User: The target is a dienelactone hydrolase family protein from Flavobacterium.

Target sequence: MKNSALLLFATLLFSNGINAQLKAVKYKDGSQALNGLFVKSLKKSTQNPGILLIPAWLGIDKASKDIAENLSKLGYNVFIADIYGEGNYPANTAEAGKQSGYYKSNYEIYQKRINAALQELIKSGANADNIVAIGYC

Starting binder: MSQRAFVAAFERGEPGIIPDSVLSRPVESLSDLIELVEEAMERSDSPSAVKAYRDLKDAFEEMEREEQ

Co-folded model of the target and the binder:
């Protein structure tokens, strides 16, 4: 195998500079087009653990992307959900408040959005029995 | 504006429902989020979930250090 010695040196490089690459994932909930983000685990595993990240009221932001990349380095397949979807992204805090209020009043739609993202994470290789979600509601 | 955060572990491929019974609380900072994750870790009987919560906590702590 050509890679045995490289593994030791890759460990040092891995801890100092290897960046996970977030991939755009287009998916749907009914007729609502959604734009999620996925990063594959940087560690091989038969356990294939997954983490579902659900964004705060301002939507997908730099912090959620940074945490997803870090979790990928720790061995997780990570999916960042899109709750709002195309045509519904807030442009400012007033619009974000309206969107947040809508999903608080329409919890079943919010649940469907989370379920759609969960299914995309599983399709992308996460083990359905080894998924944790963290997010905002 | 404070927002509620939640943590949950999902079982075998079922469409997840985030019911009112999931661990949740208002959060205003990374410190609050870290406390939520610590509580989830303490309550969990699942070794894989505990490991995920610990790794989440470590990632949020690193992010918190970078903000300072």
């Amino acid at each position: 195998m050509k890679n045995s010695a490289l593994l030791l040196f890759a460990t040092l490089l891995f801890s100092n500079g290897i960046n996970a690459q977030l991939k755009a994932v287009k998916y749907k909930d009914g007729s609502q087009a959604l734009n999620g983000l996925f990063v594959k685990s940087l560690k091989k595993s038969t356990q294939n653990p997954g983490i579902l990240l659900i964004p705060a009221w301002l939507g997908i932001d730099k912090a959620s992307k940074d945490i997803a990349e870090n979790l990928s380095k720790l061995g997780y397949n990570v999916f960042i959900a899109d709750i709002y979807g195309e045509g519904n992204y807030p442009a400012n805090t007033a619009e974000a408040g309206k969107q947040s209020g809508y999903y608080k009043s329409n919890y079943e739609i919010y649940q469907k959005r989370i379920n759609a993202a969960l299914q995309e994470l599983i399709k992308s290789g996460a083990n359905a029995d080894n998924i944790v979600a963290i997010g905002y509601c | 504006m404070s927002q509620r955060a939640f943590v949950a572990a999902f079982e075998r491929g079922e469409p997840g429902i985030i019911p009112d019974s999931v661990l949740s609380r208002p959060v205003e900072s990374l410190s609050d989020l870290i406390e939520l994750v610590e509580e989830a870790m303490e309550r969990s009987d699942s070794p894989s979930a505990v490991k995920a919560y610990r790794d989440l906590k470590d990632a949020f702590e690193e992010m918190e250090r970078e903000e300072q």

All structures and binding effects here are computed predictions, not measurements.

What does replacing the binder's Ile17 with Leu do?

Expert: Ile17 to Leu scores level with the starting design, which remains the incumbent, the best so far. Either loop side chain rests against the target's Gln111, so this contact seems indifferent to where the chain branches.

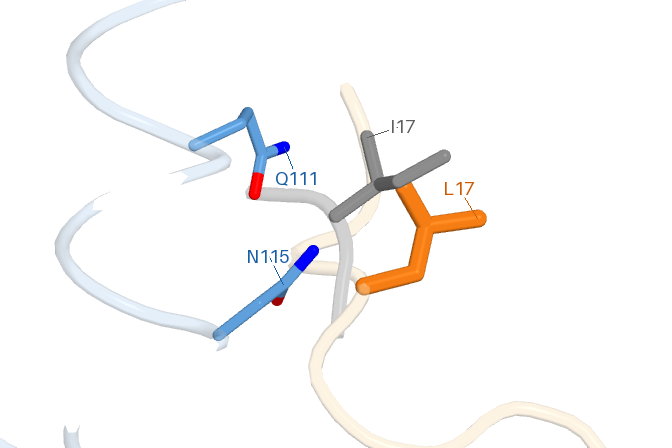
Ile17 to Leu, with the old side chain gray, the new one orange, and target residues Gln111 and Asn115 blue. In every panel, a dashed line is a polar contact in that particular model; a bond that most other predictions lack is treated as absent in the text.

User: And Ala52 to Val, in the second helix?

Expert: It scores about the same and is not kept. The larger valine retains contact with the target's Tyr76 and Val132 and also reaches its Ile51, but the extra hydrophobic contact brings no clear benefit.

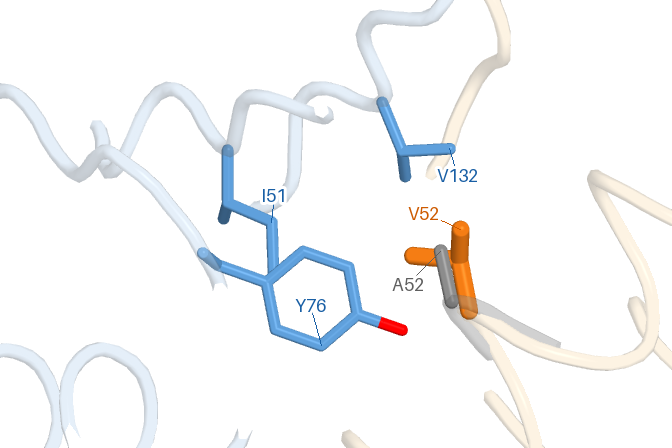
Ala52 to Val beside target Ile51, Tyr76 and Val132.

User: What about Ile18 to Glu?

Expert: The trial ties with the incumbent, which stays. This loop isoleucine touches the target's Ile114 and hydrogen-bonds through its backbone to target Tyr107. Glutamate instead bonds to target Gln111, apparently an even exchange.

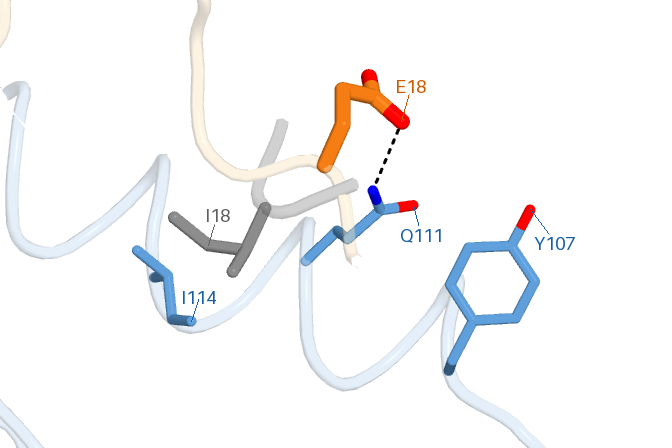
Ile18 to Glu with target Tyr107, Gln111 and Ile114.

User: How does Lys51 to Thr fare?

Expert: It scores on a par with the incumbent, so lysine remains in the second helix. Lysine only grazes the target's Tyr76, while threonine forms a backbone hydrogen bond to it, with no evident reward.

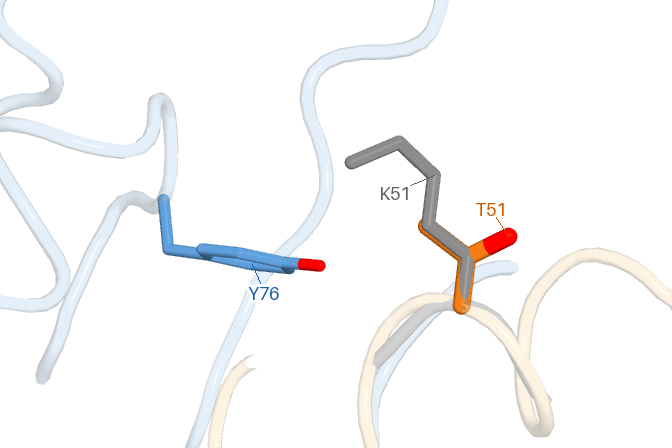
Lys51 to Thr near target Tyr76.

User: And Tyr53 to His, in the same helix?

Expert: That scores far below the incumbent and is dropped. Tyrosine lies against the target's Val132, whereas histidine holds no stable contact. The binder's Gln3 and Phe6 also lose some packing, although its Arg4 gains some. The smaller, polar ring probably covers this hydrophobic spot less well, with effects that spread along the interface.

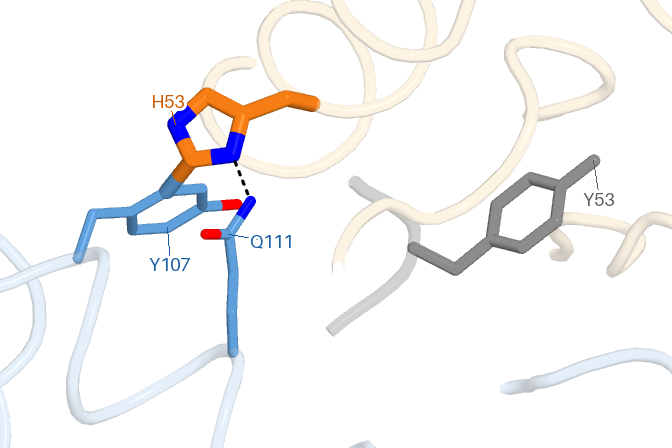
Tyr53 to His, with the old binder overlaid on the new pose, and target Tyr107 and Gln111.

User: What happens with Ala8 to Tyr, in the binder's strand?

Expert: It scores above the incumbent and takes its place. Both residues make the same backbone-to-backbone hydrogen bond with the target's Ala133. Elsewhere, the binder's Gly13 gains a backbone bond to target Asp129. The ring adds no direct packing, so its own contacts do not explain the gain.

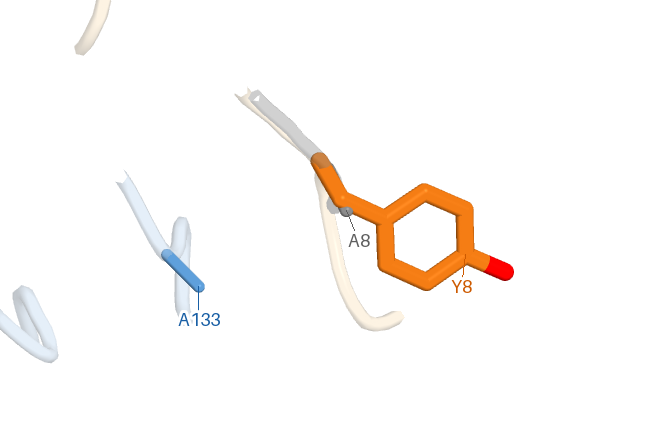
Ala8 to Tyr beside target Ala133.

User: And Tyr8 to Phe?

Expert: The two score alike, and Tyr8 stays. Phenylalanine keeps the backbone bond and also leans on the target's Ala133. The binder's Arg12 gains a salt bridge with target Asp129 as its Gly13 loses the bond there. The tyrosine hydroxyl appears dispensable.

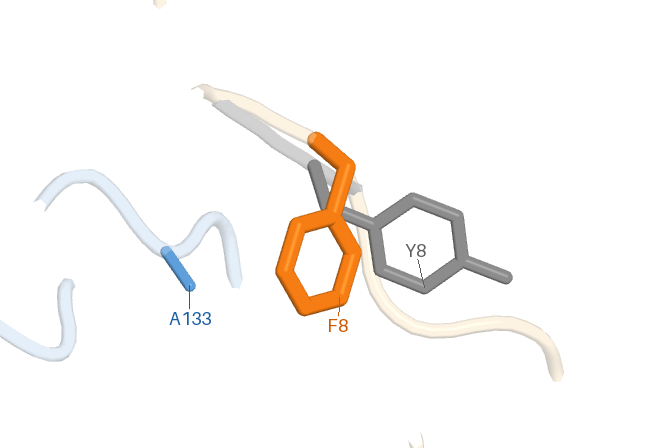
Tyr8 to Phe beside target Ala133.

User: What about Leu33 to Tyr together with Asp55 to Arg?

Expert: The pair scores above the incumbent, and both replacements carry forward. In the first helix, leucine only skims the target's Ile134 and Tyr136. Tyrosine meets target Ile67 and Tyr136 and hydrogen-bonds to the latter.

In the second helix, aspartate contacts target Leu74 and Tyr76, with a hydrogen bond to Tyr76. Arginine gives up that bond and lies along target Gln47, Pro49 and Tyr76. Longer reach may help at both sites, but neither replacement can be credited separately.

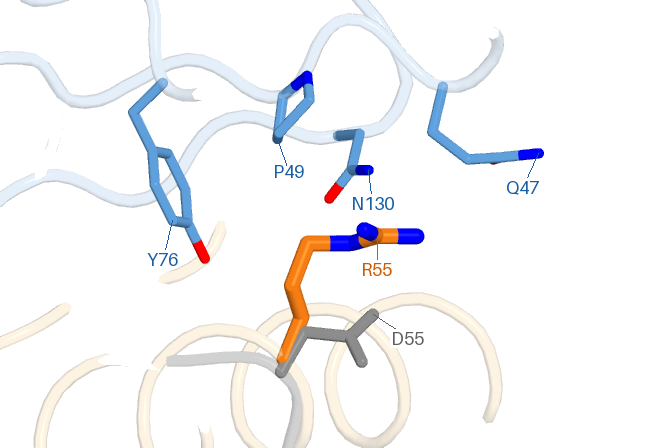
Asp55 to Arg, with the old binder overlaid on the new pose, and target Gln47, Pro49, Tyr76 and Asn130.

User: How about Asp20 to Glu with Ala52 to Phe?

Expert: This trial scores even with the incumbent, and neither is adopted. Either acid at loop position 20 touches the target's Tyr107. Phenylalanine turns alanine's faint contacts into packing against target Asp129 and Asn130, but the binder's Leu56 and Met63 each lose a hydrophobic contact, perhaps offsetting that.

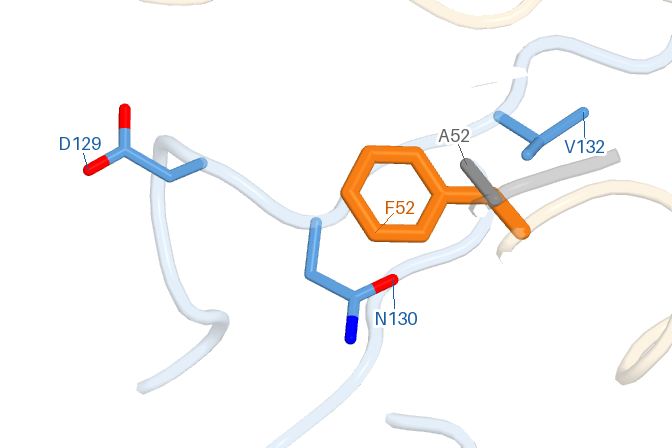
Ala52 to Phe with target Asp129, Asn130 and Val132.

User: And Arg12 to Pro?

Expert: There is no real change in score, so the incumbent holds. Arginine brushes the target's Ala128 and Asp129, while proline sits against Asp129. Proline may stiffen this loop, but the binder's Gly16 loses its backbone bond to target Asn115.

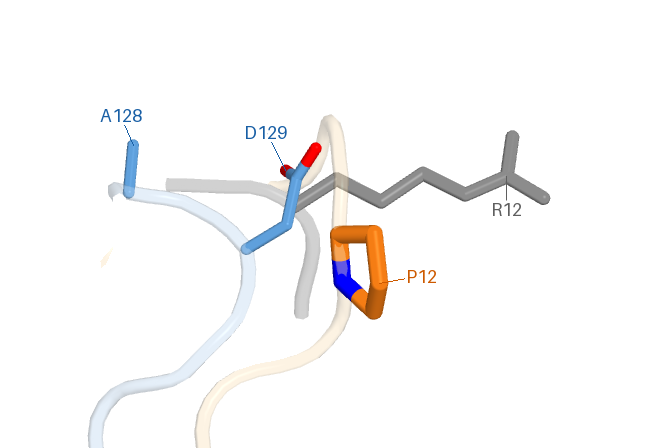
Arg12 to Pro near target Ala128 and Asp129.

User: What comes of Gln3 to Ile, Ala5 to Leu, Phe10 to Val and Pro19 to Met?

Expert: Together they score far below the incumbent and are discarded. Beforehand, the binder's Gln3 and Ala5 touch target Tyr136, and its Pro19 grazes target Tyr107. Its Phe10, just past the strand, nestles among target Leu52, Leu118, Ile131 and Ala133.

The variant cannot be placed reliably, so its contacts are unknown. Valine may be too small for that hydrophobic patch, though any of the four replacements could contribute.

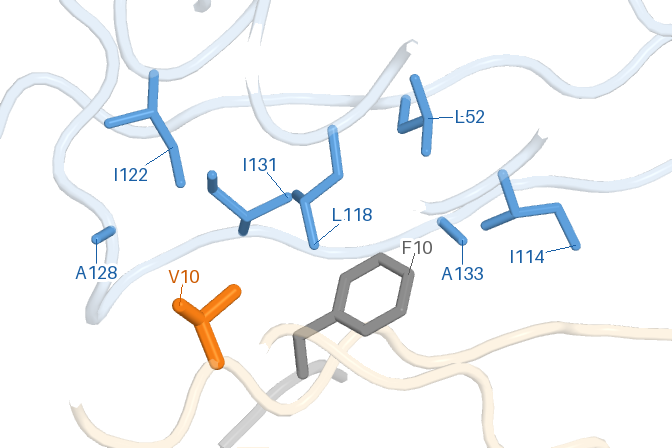
Phe10 to Val, with the variant overlaid on the earlier pose, and target Leu52, Ile114, Leu118, Ile122, Ala128, Ile131 and Ala133.

User: And Pro15 to Arg, Ile17 to Val, Tyr33 to Asn and Arg55 to Lys?

Expert: The incumbent stays, as this set scores far below it. Loop positions 15 and 17 make only glancing contact before and after. Asn33 loses tyrosine's hold on the target's Ile67 and Tyr136, Lys55 loses arginine's on target Gln47, Pro49 and Tyr76, and the binder shifts. Those losses are plausible causes, though not isolated. Keeping a positive charge at 55 does not preserve its contacts here.

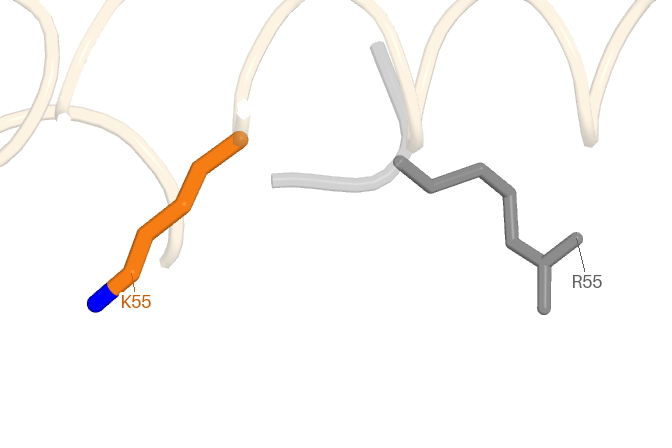
Arg55 to Lys, with the old binder overlaid on the new pose and no target residue near enough to draw.

User: What does Gly16 to Gln do?

Expert: It scores level with the incumbent and is left out. The backbone bond to the target's Asn115 survives, which suggests that this loop position has room for a side chain but little use for this one.

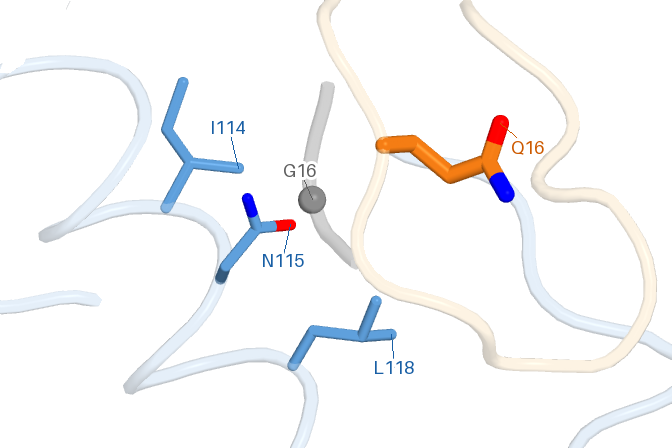
Gly16 to Gln with target Ile114, Asn115 and Leu118.

User: What about Ala9 to Ile, Arg12 to Pro, Asp20 to Glu and Ala52 to Phe?

Expert: This combination scores above the incumbent, and all four are kept. Just past the strand, Ile9 presses on the target's Val132, which alanine hardly reaches. Pro12 has no stable contact, Glu20 still touches target Tyr107, and Phe52 meets target Asp129 and Asn130. The binder's Phe10 gains target Ile114 while losing its packing and backbone bond with target Ile131.

The other three replacements are neutral in earlier trials, making Ile9's added hydrophobic bulk a likely contributor. It is never tried alone, however, so the gain may need the combination.

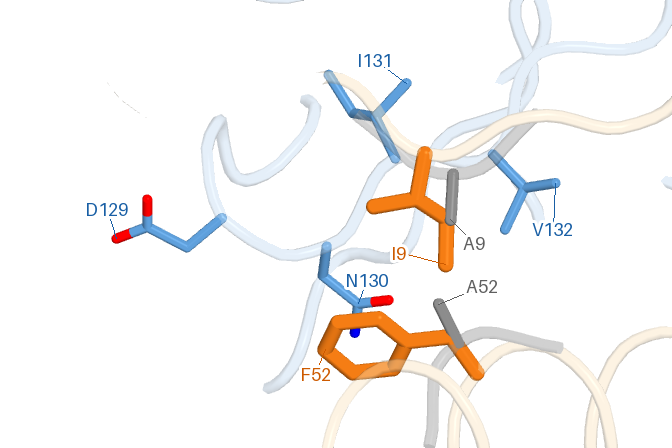
Ala52 to Phe and Ala9 to Ile with target Asp129, Asn130, Ile131 and Val132.

User: And Phe6 to Glu, Ile18 to Arg, Phe52 to Met and Phe60 to Leu?

Expert: That variant scores far below the incumbent and is set aside. In the strand, Glu6 keeps the backbone bond to the target's Gly135 and forms a salt bridge with target Lys104, but loses the ring's contacts with target Ile54 and Cys137. Arg18 loses backbone bonds to target Tyr107 and Gln111, and Leu60 no longer reaches target Ile134. Met52 contacts target Pro49, Tyr76, Asn130 and Val132 in a shifted pose. Lost aromatic packing may outweigh the new contacts, but no single replacement can be blamed.

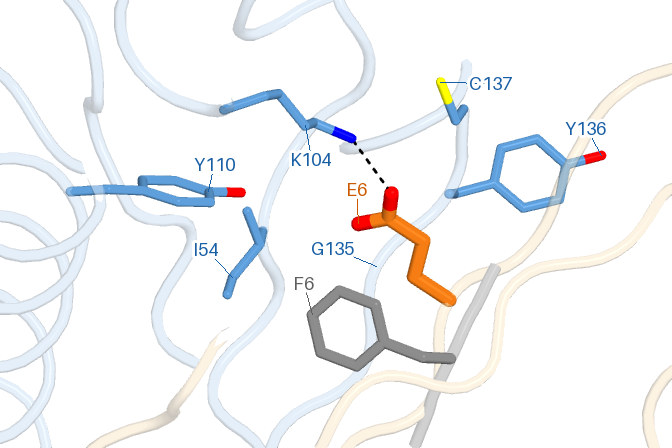
Phe6 to Glu with target Ile54, Lys104, Tyr110, Gly135, Tyr136 and Cys137.

User: How do Tyr8 to Arg and Val27 to Thr fare?

Expert: They score far below the incumbent, which stands. Tyr8 bonds through its backbone to the target's Ala133, and the loop's Val27 only brushes target Tyr136. The variant has no dependable placement, and these modest contacts do not explain so large a drop. The more polar side chains might disturb the binder's own fold.

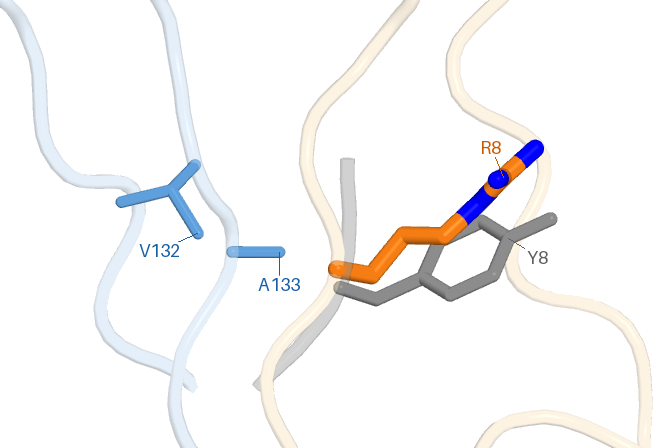
Tyr8 to Arg near target Val132 and Ala133.

User: Which design is best overall?

Expert: The incumbent carrying Ala8 to Tyr, Ala9 to Ile, Arg12 to Pro, Asp20 to Glu, Leu33 to Tyr, Ala52 to Phe and Asp55 to Arg. It scores far above the start, and its interface is predicted with confidence.

Final binder: MSQRAFVYIFEPGEPGIIPESVLSRPVESLSDYIELVEEAMERSDSPSAVKFYRRLKDAFEEMEREEQ

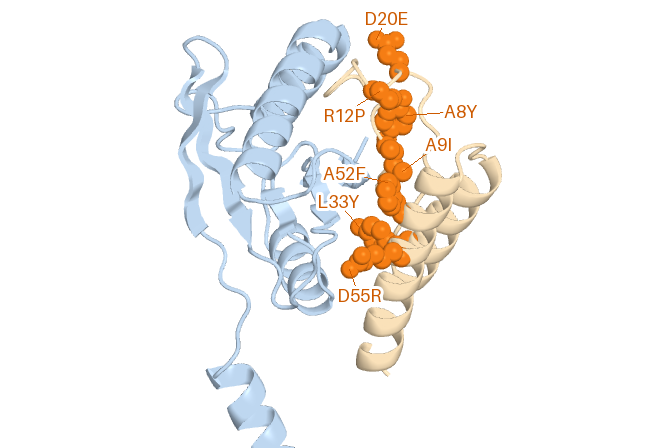
The whole final complex, with the target pale blue, the binder pale orange and side chains that differ from the start as orange spheres.

User: What does this target want from a binder?

Expert: The predictions favor a strand whose backbone, at binder positions 6 and 8, pairs with the target's Gly135 and Ala133. Around it they favor large hydrophobic side chains: Phe6 against target Ile54 and Cys137, tyrosine or phenylalanine at 8, Ile9 on target Val132, and Phe10 among target Leu52, Ile114 and Leu118.

From the binder's helices, they favor Tyr53 on target Val132, and Tyr33 together with Arg55, reaching target Tyr136 and Tyr76 respectively. The binder's nonpolar Leu56 and Phe60 cover target Ile134. Binder positions 12, 16, 17, 20, 51 and 52 appear more tolerant.

The predictions argue most directly against histidine at 53. With less certainty, because the replacements come in groups, they also disfavor charges at 6 or 8 and smaller side chains at 10, 33 or 60. An added hydrogen bond or salt bridge does not by itself promise stronger predicted binding, especially when aromatic packing is lost along the way.